# Minibinder variants against a bacterial tetratricopeptide repeat protein

The target was a tetratricopeptide repeat protein from bacteria.

Target sequence: MKATTLNQVVAITFMAIYGHGNLVLASEPNSLDESIHALQAEWARIYYQIPDHELQEDAVDILADQAHVLTAEFPNRAETLIWEGIILSTSASINGGISALGKVKKARSLFEAALEIDDQALQGSAYTSLGSLYYQVPGWPIAFGDNDKAEKLLKKALTINPTGIDPNYFYGDFLVEEGRTDEARSHFQKALSAPDRPGRSLADKGRRQEIKAALEELD

Starting binder sequence: MPSESEARRLLRRALRDPERYGFERADGGYYYVYDDDGDYYIYRLPDGADPSDADNYDFVEYLPFRLKF

Folding the sequences together gives this model.
């Protein structure tokens, strides 16, 4: 059985050649779920496995373009808006530079649009992602950061997905920023105990390493 | 943390070549400049001061822009 990853996803285009008597079958378009899994797999490869910073910068910008195309292909689906927003936020962090604030402002808009469509999508991950922007982006007058909004959104994510690795990790990280280290340790421990996410083993491994490092910093 | 003299140097460079180095106005008389690493230097221009003169700006803040996702 062949496993398909984002690096192995091939768009197969067949051309019918008339006059030769052969018709090449067109491949079926990917489903929304297959397309999201492909974005997720490539995101994890870029974030955790590319050691060269310049290659990492280039790869995440290509992925952002691919995610934007996917959003257009699946109009009014929260899942694509969420993942385009995550990838733009990642690009802002990896690349920095003149466009980083614009990228996170766009990511905020994408997460807000996703919440309007389906706030339960991807186990409430729009709440985790938007909450994470609010505590990590600067506040007024530079940008839109707001720790009170961040906590409300991160707690909402936990009501939807109380045992998930990411809602517990990001709320724990928020709590570290707030100096609430005993609460943070509790949430990091919940994140380490989170169930595996099907098809996301590289991301889960990378996140668990980050959680262990965060717990070590608290000791 | 960069010194005020390094922040002033970056501002002078951006004023001479704003297309290359970025120079953007924010709310409330704040301005920001990007360094080669994509980090932000934040300045404030007092009301009525000449915006072309780097010495009129107050350096406010250095902002390393790092996100976890």

All structures and binding outcomes below came from computation, and none was measured.

## Design 1: Lys68Pro

Lys68Pro reduced predicted binding relative to the starting binder, which remained the template. The lysine had formed a salt bridge with target Asp173 and a backbone hydrogen bond to target Gln136. The variant could not be placed reliably, but proline's rigid ring and missing amide hydrogen may have disturbed the binder's C-terminal loop.

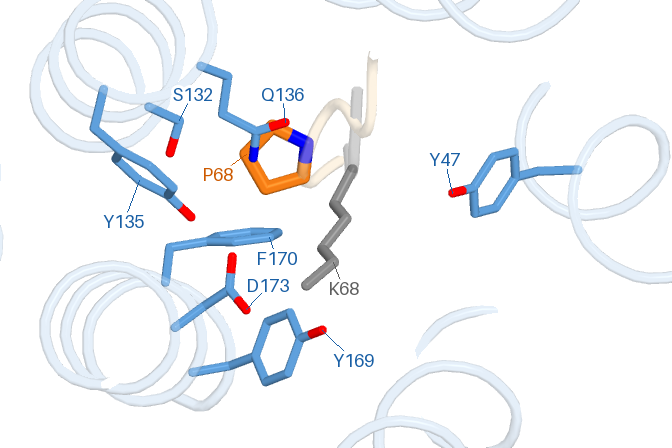
Lys68Pro, with the old side chain in gray, the new one in orange, and target residues including Gln136 and Asp173 in blue. Each close-up shows one of several predicted models, with close polar atoms joined by dashes; some don't hold up in repeat predictions, and the text doesn't count them.

## Design 2: Tyr32Phe

Tyr32Phe left predicted binding essentially unchanged and was not kept. On the binder's second strand, tyrosine had rested against target Leu101, while phenylalanine touched both Leu101 and Ile142. The hydroxyl appeared dispensable beside these nonpolar side chains.

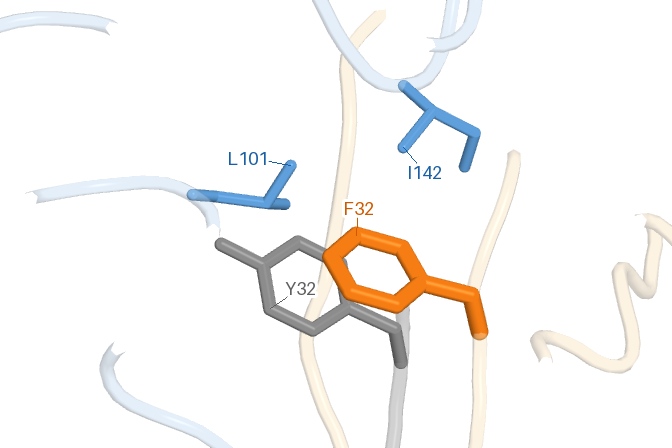
Tyr32Phe beside target Leu101 and Ile142.

## Design 3: Tyr34Asn/Lys68Tyr

With Tyr34Asn/Lys68Tyr, predicted binding was about the same, and the template stood. On the second strand, Asn34 preserved packing and a hydrogen bond with target Ile98 but lost target Gly97. Tyr68 held the backbone bond to target Gln136 without the salt bridge, and binder Tyr30 gained target Trp140. The salt bridge therefore seemed replaceable, at least in this combination.

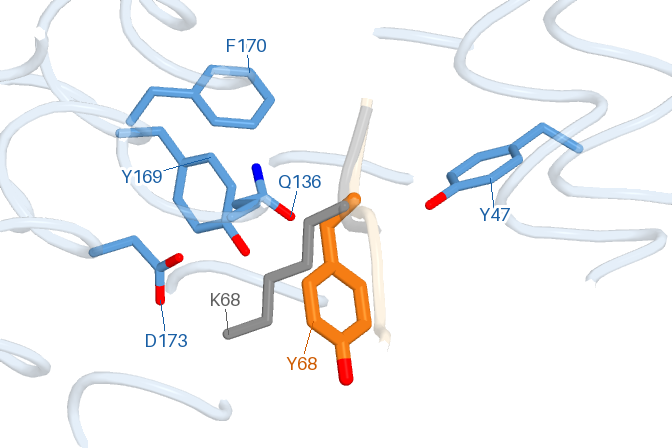
Lys68Tyr near target Gln136, Tyr169 and Asp173.

## Design 4: Tyr34Phe/Ile42Val/Lys68Ala

Tyr34Phe/Ile42Val/Lys68Ala reduced predicted binding and was dropped. The edits removed a hydroxyl that had bonded to the backbone of target Ile98, shortened a third-strand side chain lying against target Ile142, and deleted the charge paired with target Asp173. No dependable bound structure emerged, and the three effects could not be separated.

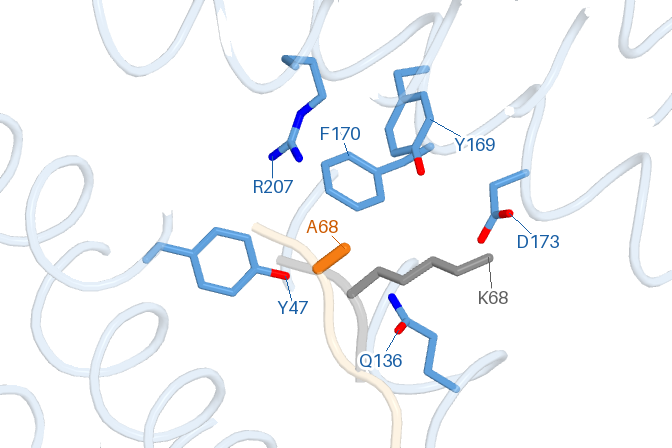
Lys68Ala near target Tyr47, Gln136 and Asp173.

## Design 5: Gly28Ala/Leu63Phe

Gly28Ala/Leu63Phe improved predicted binding and became the template. Loop residue Gly28 had made no lasting contact, whereas alanine reached target Trp140. On the fourth strand, Phe63 kept leucine's contact with target Pro138 and added Val137. Both edits put more nonpolar surface against one hydrophobic target loop, a plausible source of the gain, though neither was tested alone.

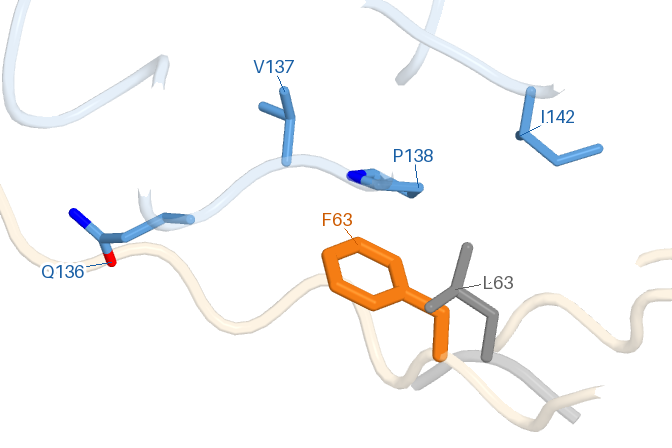
Leu63Phe beside target Val137, Pro138 and Ile142.

## Design 6: Asp27Leu/Phe69Arg

After Asp27Leu/Phe69Arg, predicted binding was reduced, so neither edit was kept. First-strand position 27 only grazed target Trp140 and Pro141 with either side chain. The terminal Phe69 had nestled among target Ile86, Ser89, Phe111, Ser129 and Leu133. Arginine retained the backbone bonds to target Tyr47 and Arg207 and added hydrogen bonds to Ser89 and Ser132, but lost the hydrophobic partners. Placing a charge in that pocket was the likelier cost.

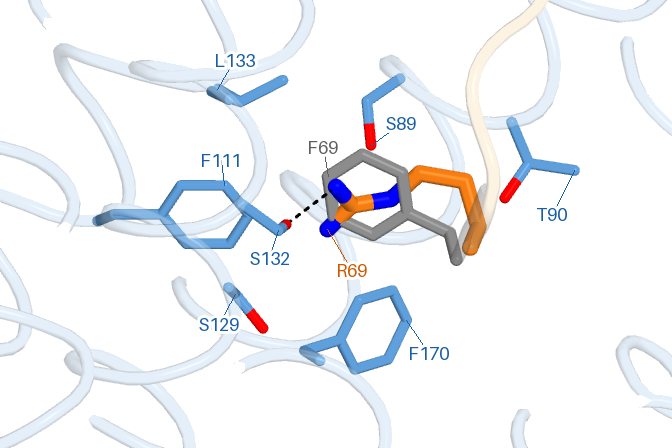
Phe69Arg among target Ser89, Phe111, Ser132 and Leu133.

## Design 7: Asp27Pro/Ala28Phe/Tyr40Leu

Asp27Pro/Ala28Phe/Tyr40Leu improved predicted binding, and all three edits entered the template. Pro27 had no stable target contact, while Phe28 covered target Pro141 as well as Trp140. On the third strand, Leu40 stayed against target Leu101 but gave up tyrosine's packing and hydrogen bond with target Gly97. That bond was apparently expendable, although no single edit could be credited.

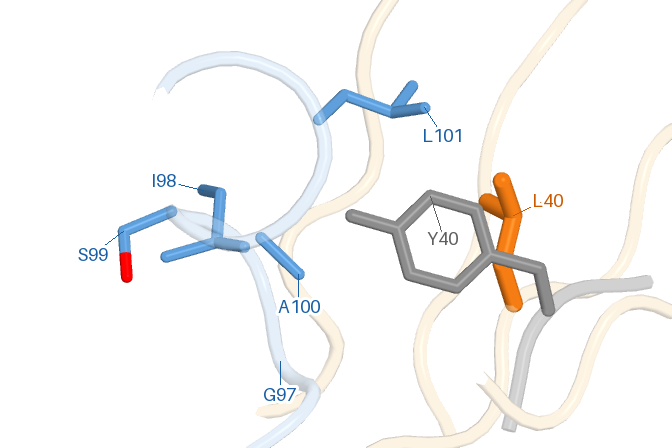
Tyr40Leu near target Gly97, Ile98 and Leu101.

## Design 8: Leu67Trp

Leu67Trp gave reduced predicted binding and was set aside. In the binder's C-terminal loop, leucine had lain against target Ser93 and Gln136. Tryptophan also reached target Ala92, Val104 and Val137, but binder Tyr30 lost target Pro141, and binder Tyr32 and Leu40 lost target Leu101. The bulky indole may have made room for itself by shifting the binder's sheet.

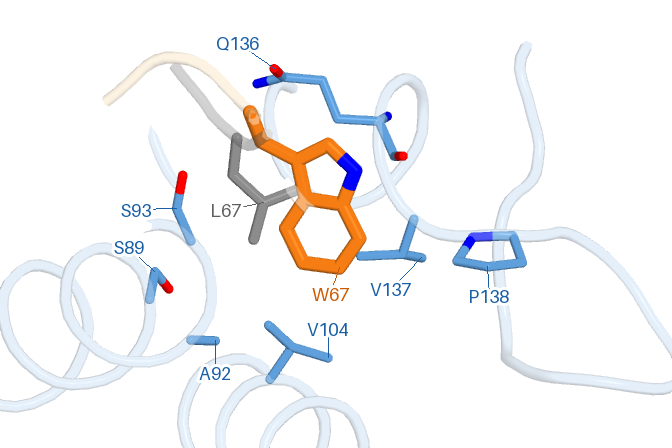
Leu67Trp among target Ala92, Ser93, Val104 and Gln136.

## Design 9: Phe63Ile

Phe63Ile sharply reduced predicted binding, and the template kept phenylalanine. Its ring had rested on target Pro138, while the isoleucine variant had no trustworthy placement. A side chain branched close to the backbone may have lacked the reach and flat face that suit packing against proline.

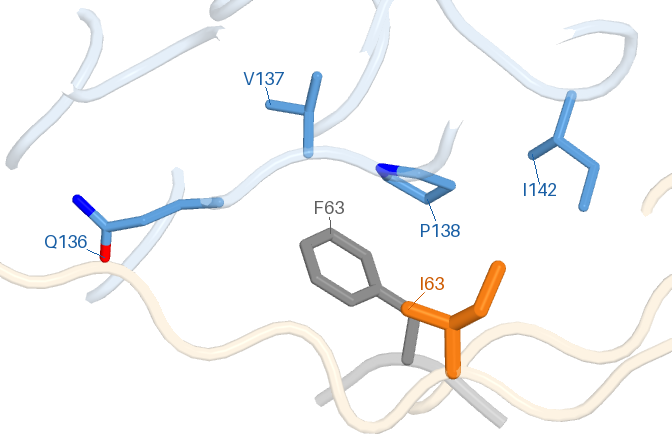
Phe63Ile beside target Val137 and Pro138.

## Design 10: Glu61Val/Phe65Gln/Lys68Ser

For Glu61Val/Phe65Gln/Lys68Ser, predicted binding was greatly reduced, and the edits were discarded. Fourth-strand Glu61 had been peripheral, but loop residue Phe65 had covered target Gly96, Ala100 and Leu101, and Lys68 had paired with target Asp173. Polar glutamine may have been a poor match for that nonpolar patch, though with three edits and no reliable complex the cause stayed open.

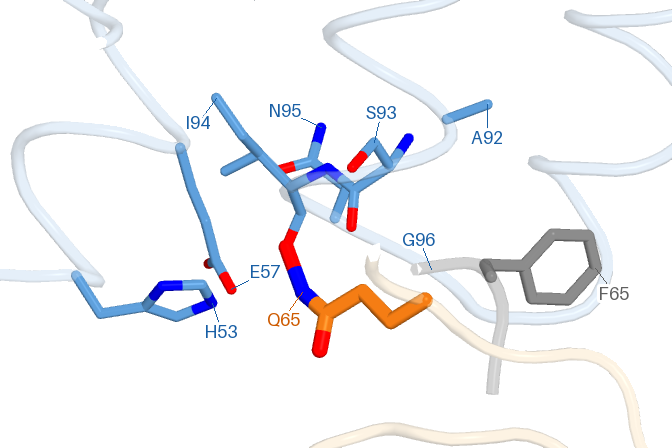
Phe65Gln near target Ala92, Ser93 and Gly96.

## Design 11: Lys68Arg

Lys68Arg made no appreciable difference to predicted binding, so lysine stayed. Arginine reproduced the salt bridge with target Asp173 and the backbone bond to target Gln136, adding some packing on the latter. The two long, positive side chains appeared interchangeable.

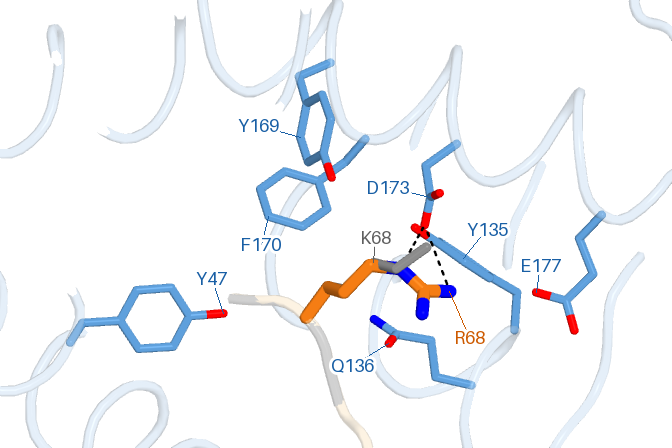
Lys68Arg near target Gln136, Asp173 and Glu177.

## Design 12: Ile42Tyr/Leu67Val

Ile42Tyr/Leu67Val strongly reduced predicted binding and was not adopted. Tyr42 still touched target Ile142, and Val67 kept the backbone bond to target Ser93 but no longer packed against it. Binder Phe28 and Phe65 lost target Pro141 and Gly96, respectively. Too little reach at position 67, too much bulk at 42, or both could have been responsible.

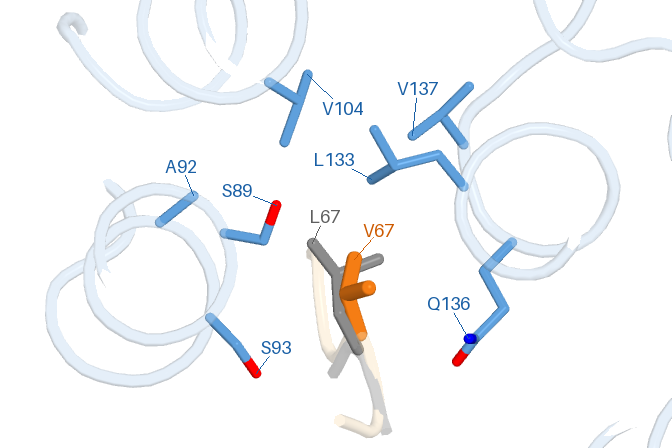
Leu67Val among target Ser89, Ser93 and Gln136.

## Design 13: Tyr34Gly

With Tyr34Gly, predicted binding was reduced, and the template was retained. Tyrosine had lain across target Gly97 and Ile98, whereas glycine scarcely reached Ile98. Binder Tyr32 picked up that residue, apparently without compensating. Glycine's flexibility may also have loosened the second strand.

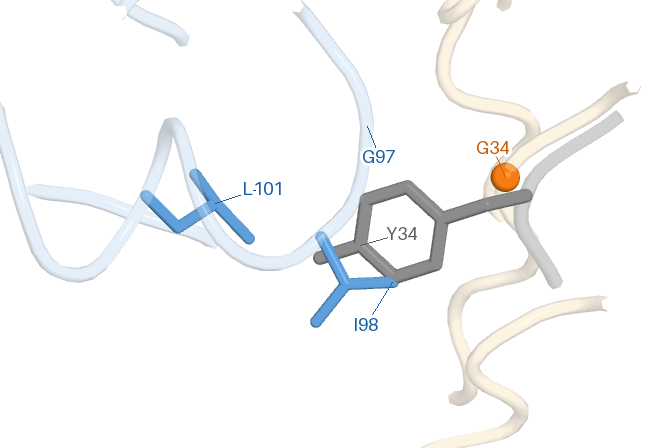
Tyr34Gly beside target Gly97, Ile98 and Leu101.

## Design 14: Arg66Asn

Arg66Asn improved predicted binding and was carried forward. Both side chains at this loop position only brushed target Ser93 and Gln136, so the contacts did not explain the gain.

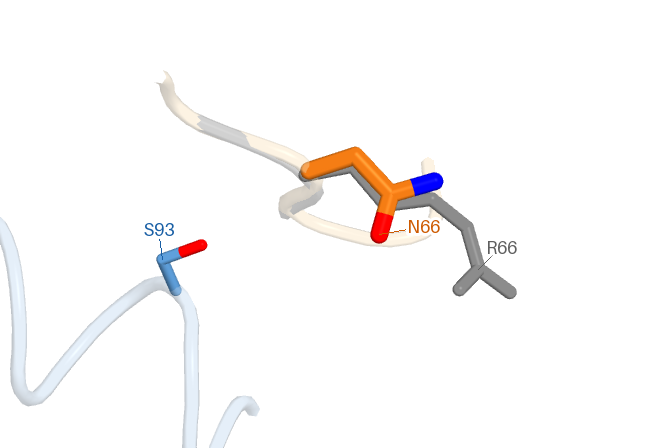
Arg66Asn next to target Ser93.

## Design 15: Asp47Glu

Under Asp47Glu, predicted binding held about level, and the edit was not kept. Neither residue made a persistent target contact from this binder loop, and the charge was conserved, consistent with the neutral result.

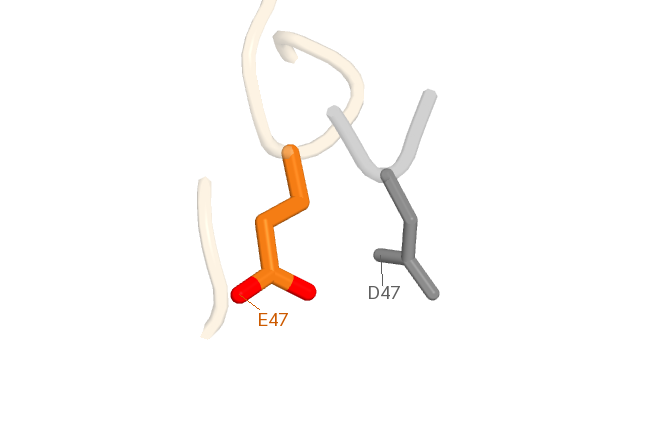
Asp47Glu, with no target residue near enough to be drawn.

## Design 16: Leu67Ala

Leu67Ala reduced predicted binding by a wide margin, leaving the template as it was. Leucine had packed against target Ser93 and Gln136, and the alanine variant found no well-defined position on the target. Since alanine could in principle make the same backbone bond to Ser93, the loss pointed to missing side-chain packing.

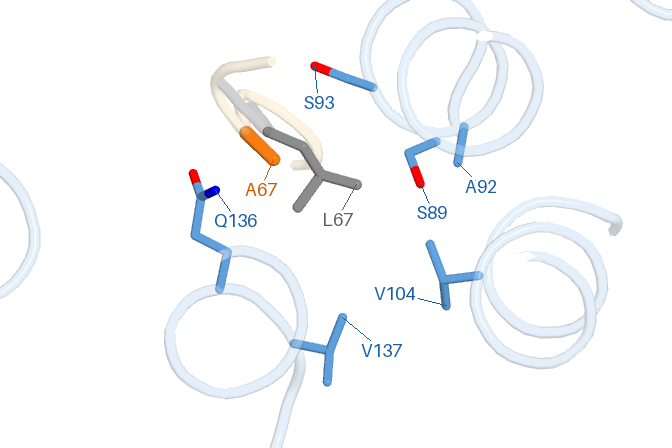
Leu67Ala among target Ser93, Gln136 and Val137.

## Design 17: Phe28Ala

Phe28Ala led to improved predicted binding and joined the template. Phenylalanine had by then been contacting only target Trp140, while alanine met both Trp140 and Pro141, and binder Glu61 gained target Ile142. The smaller residue may have let the binder settle closer. This also suggested that design 7 had owed its gain to its other edits.

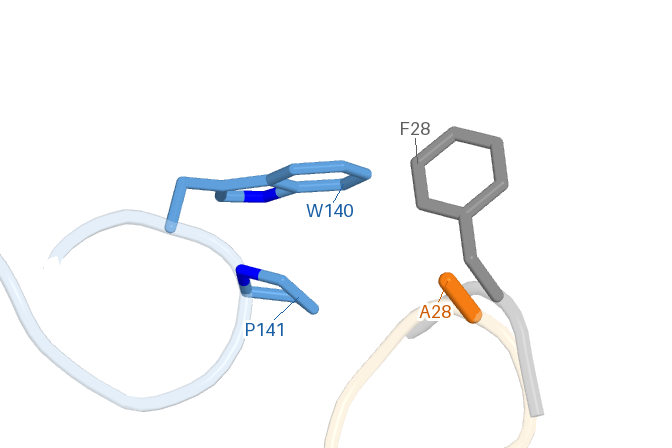
Phe28Ala beside target Trp140 and Pro141.

## Design 18: Leu40Met

Leu40Met left predicted binding roughly unchanged, and leucine was retained. Methionine kept target Leu101 and, along with binder Tyr30, reached target Ile142. However, binder Tyr32 lost a hydrogen bond to that residue's backbone, and binder Glu61 lost its packing there. The gains and losses may have cancelled.

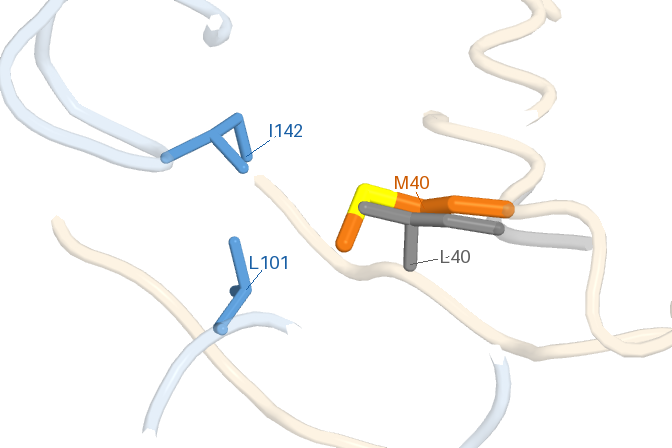
Leu40Met near target Leu101 and Ile142.

## The final binder

Design 17 was the best overall, with predicted binding greatly improved over the start and a confidently modelled interface. It carried Asp27Pro/Gly28Ala/Tyr40Leu/Leu63Phe/Arg66Asn.

Final binder sequence: MPSESEARRLLRRALRDPERYGFERAPAGYYYVYDDDGDLYIYRLPDGADPSDADNYDFVEYFPFNLKF

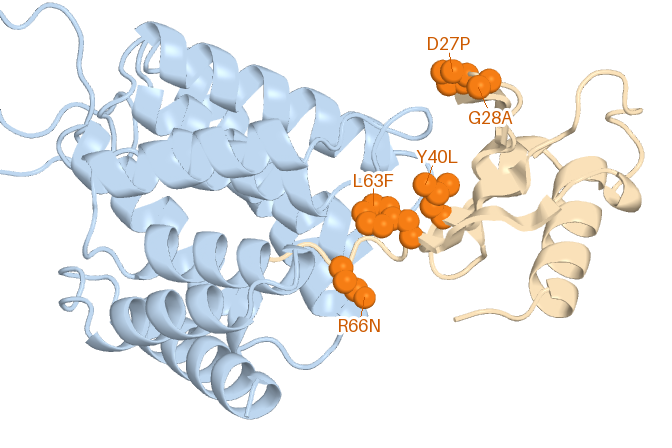
The final complex, with the target in pale blue, the binder in pale orange, and side chains that differ from the start as orange spheres.

## What the target wanted from a binder

The predictions favored a C-terminal loop that combined hydrophobic packing with backbone hydrogen bonds to target Tyr47, Ser93, Gln136 and Arg207. Binder Phe69 occupied the pocket lined by target Ile86, Phe111 and Leu133, and binder Phe65 covered target Ala100 and Leu101. Position 67 did best with medium-sized leucine, position 68 accepted lysine or arginine opposite target Asp173, and asparagine outperformed arginine at 66 for unclear reasons.

Across the binder's sheet and adjoining loop, the predictions favored mostly nonpolar contacts: aromatic Phe63 on target Pro138, compact Pro27 and Ala28 by target Trp140 and Pro141, Tyr34 on target Ile98, and Tyr32, Leu40 and Ile42 over target Leu101 and Ile142.

Single edits argued against glycine at binder position 34, isoleucine at 63, alanine or tryptophan at 67, and proline at 68. Polar replacements for Phe65 and Phe69 also fared poorly, though only tested alongside other edits. Extra contacts at one position did not improve predicted binding when the rest of the sheet lost its packing in exchange.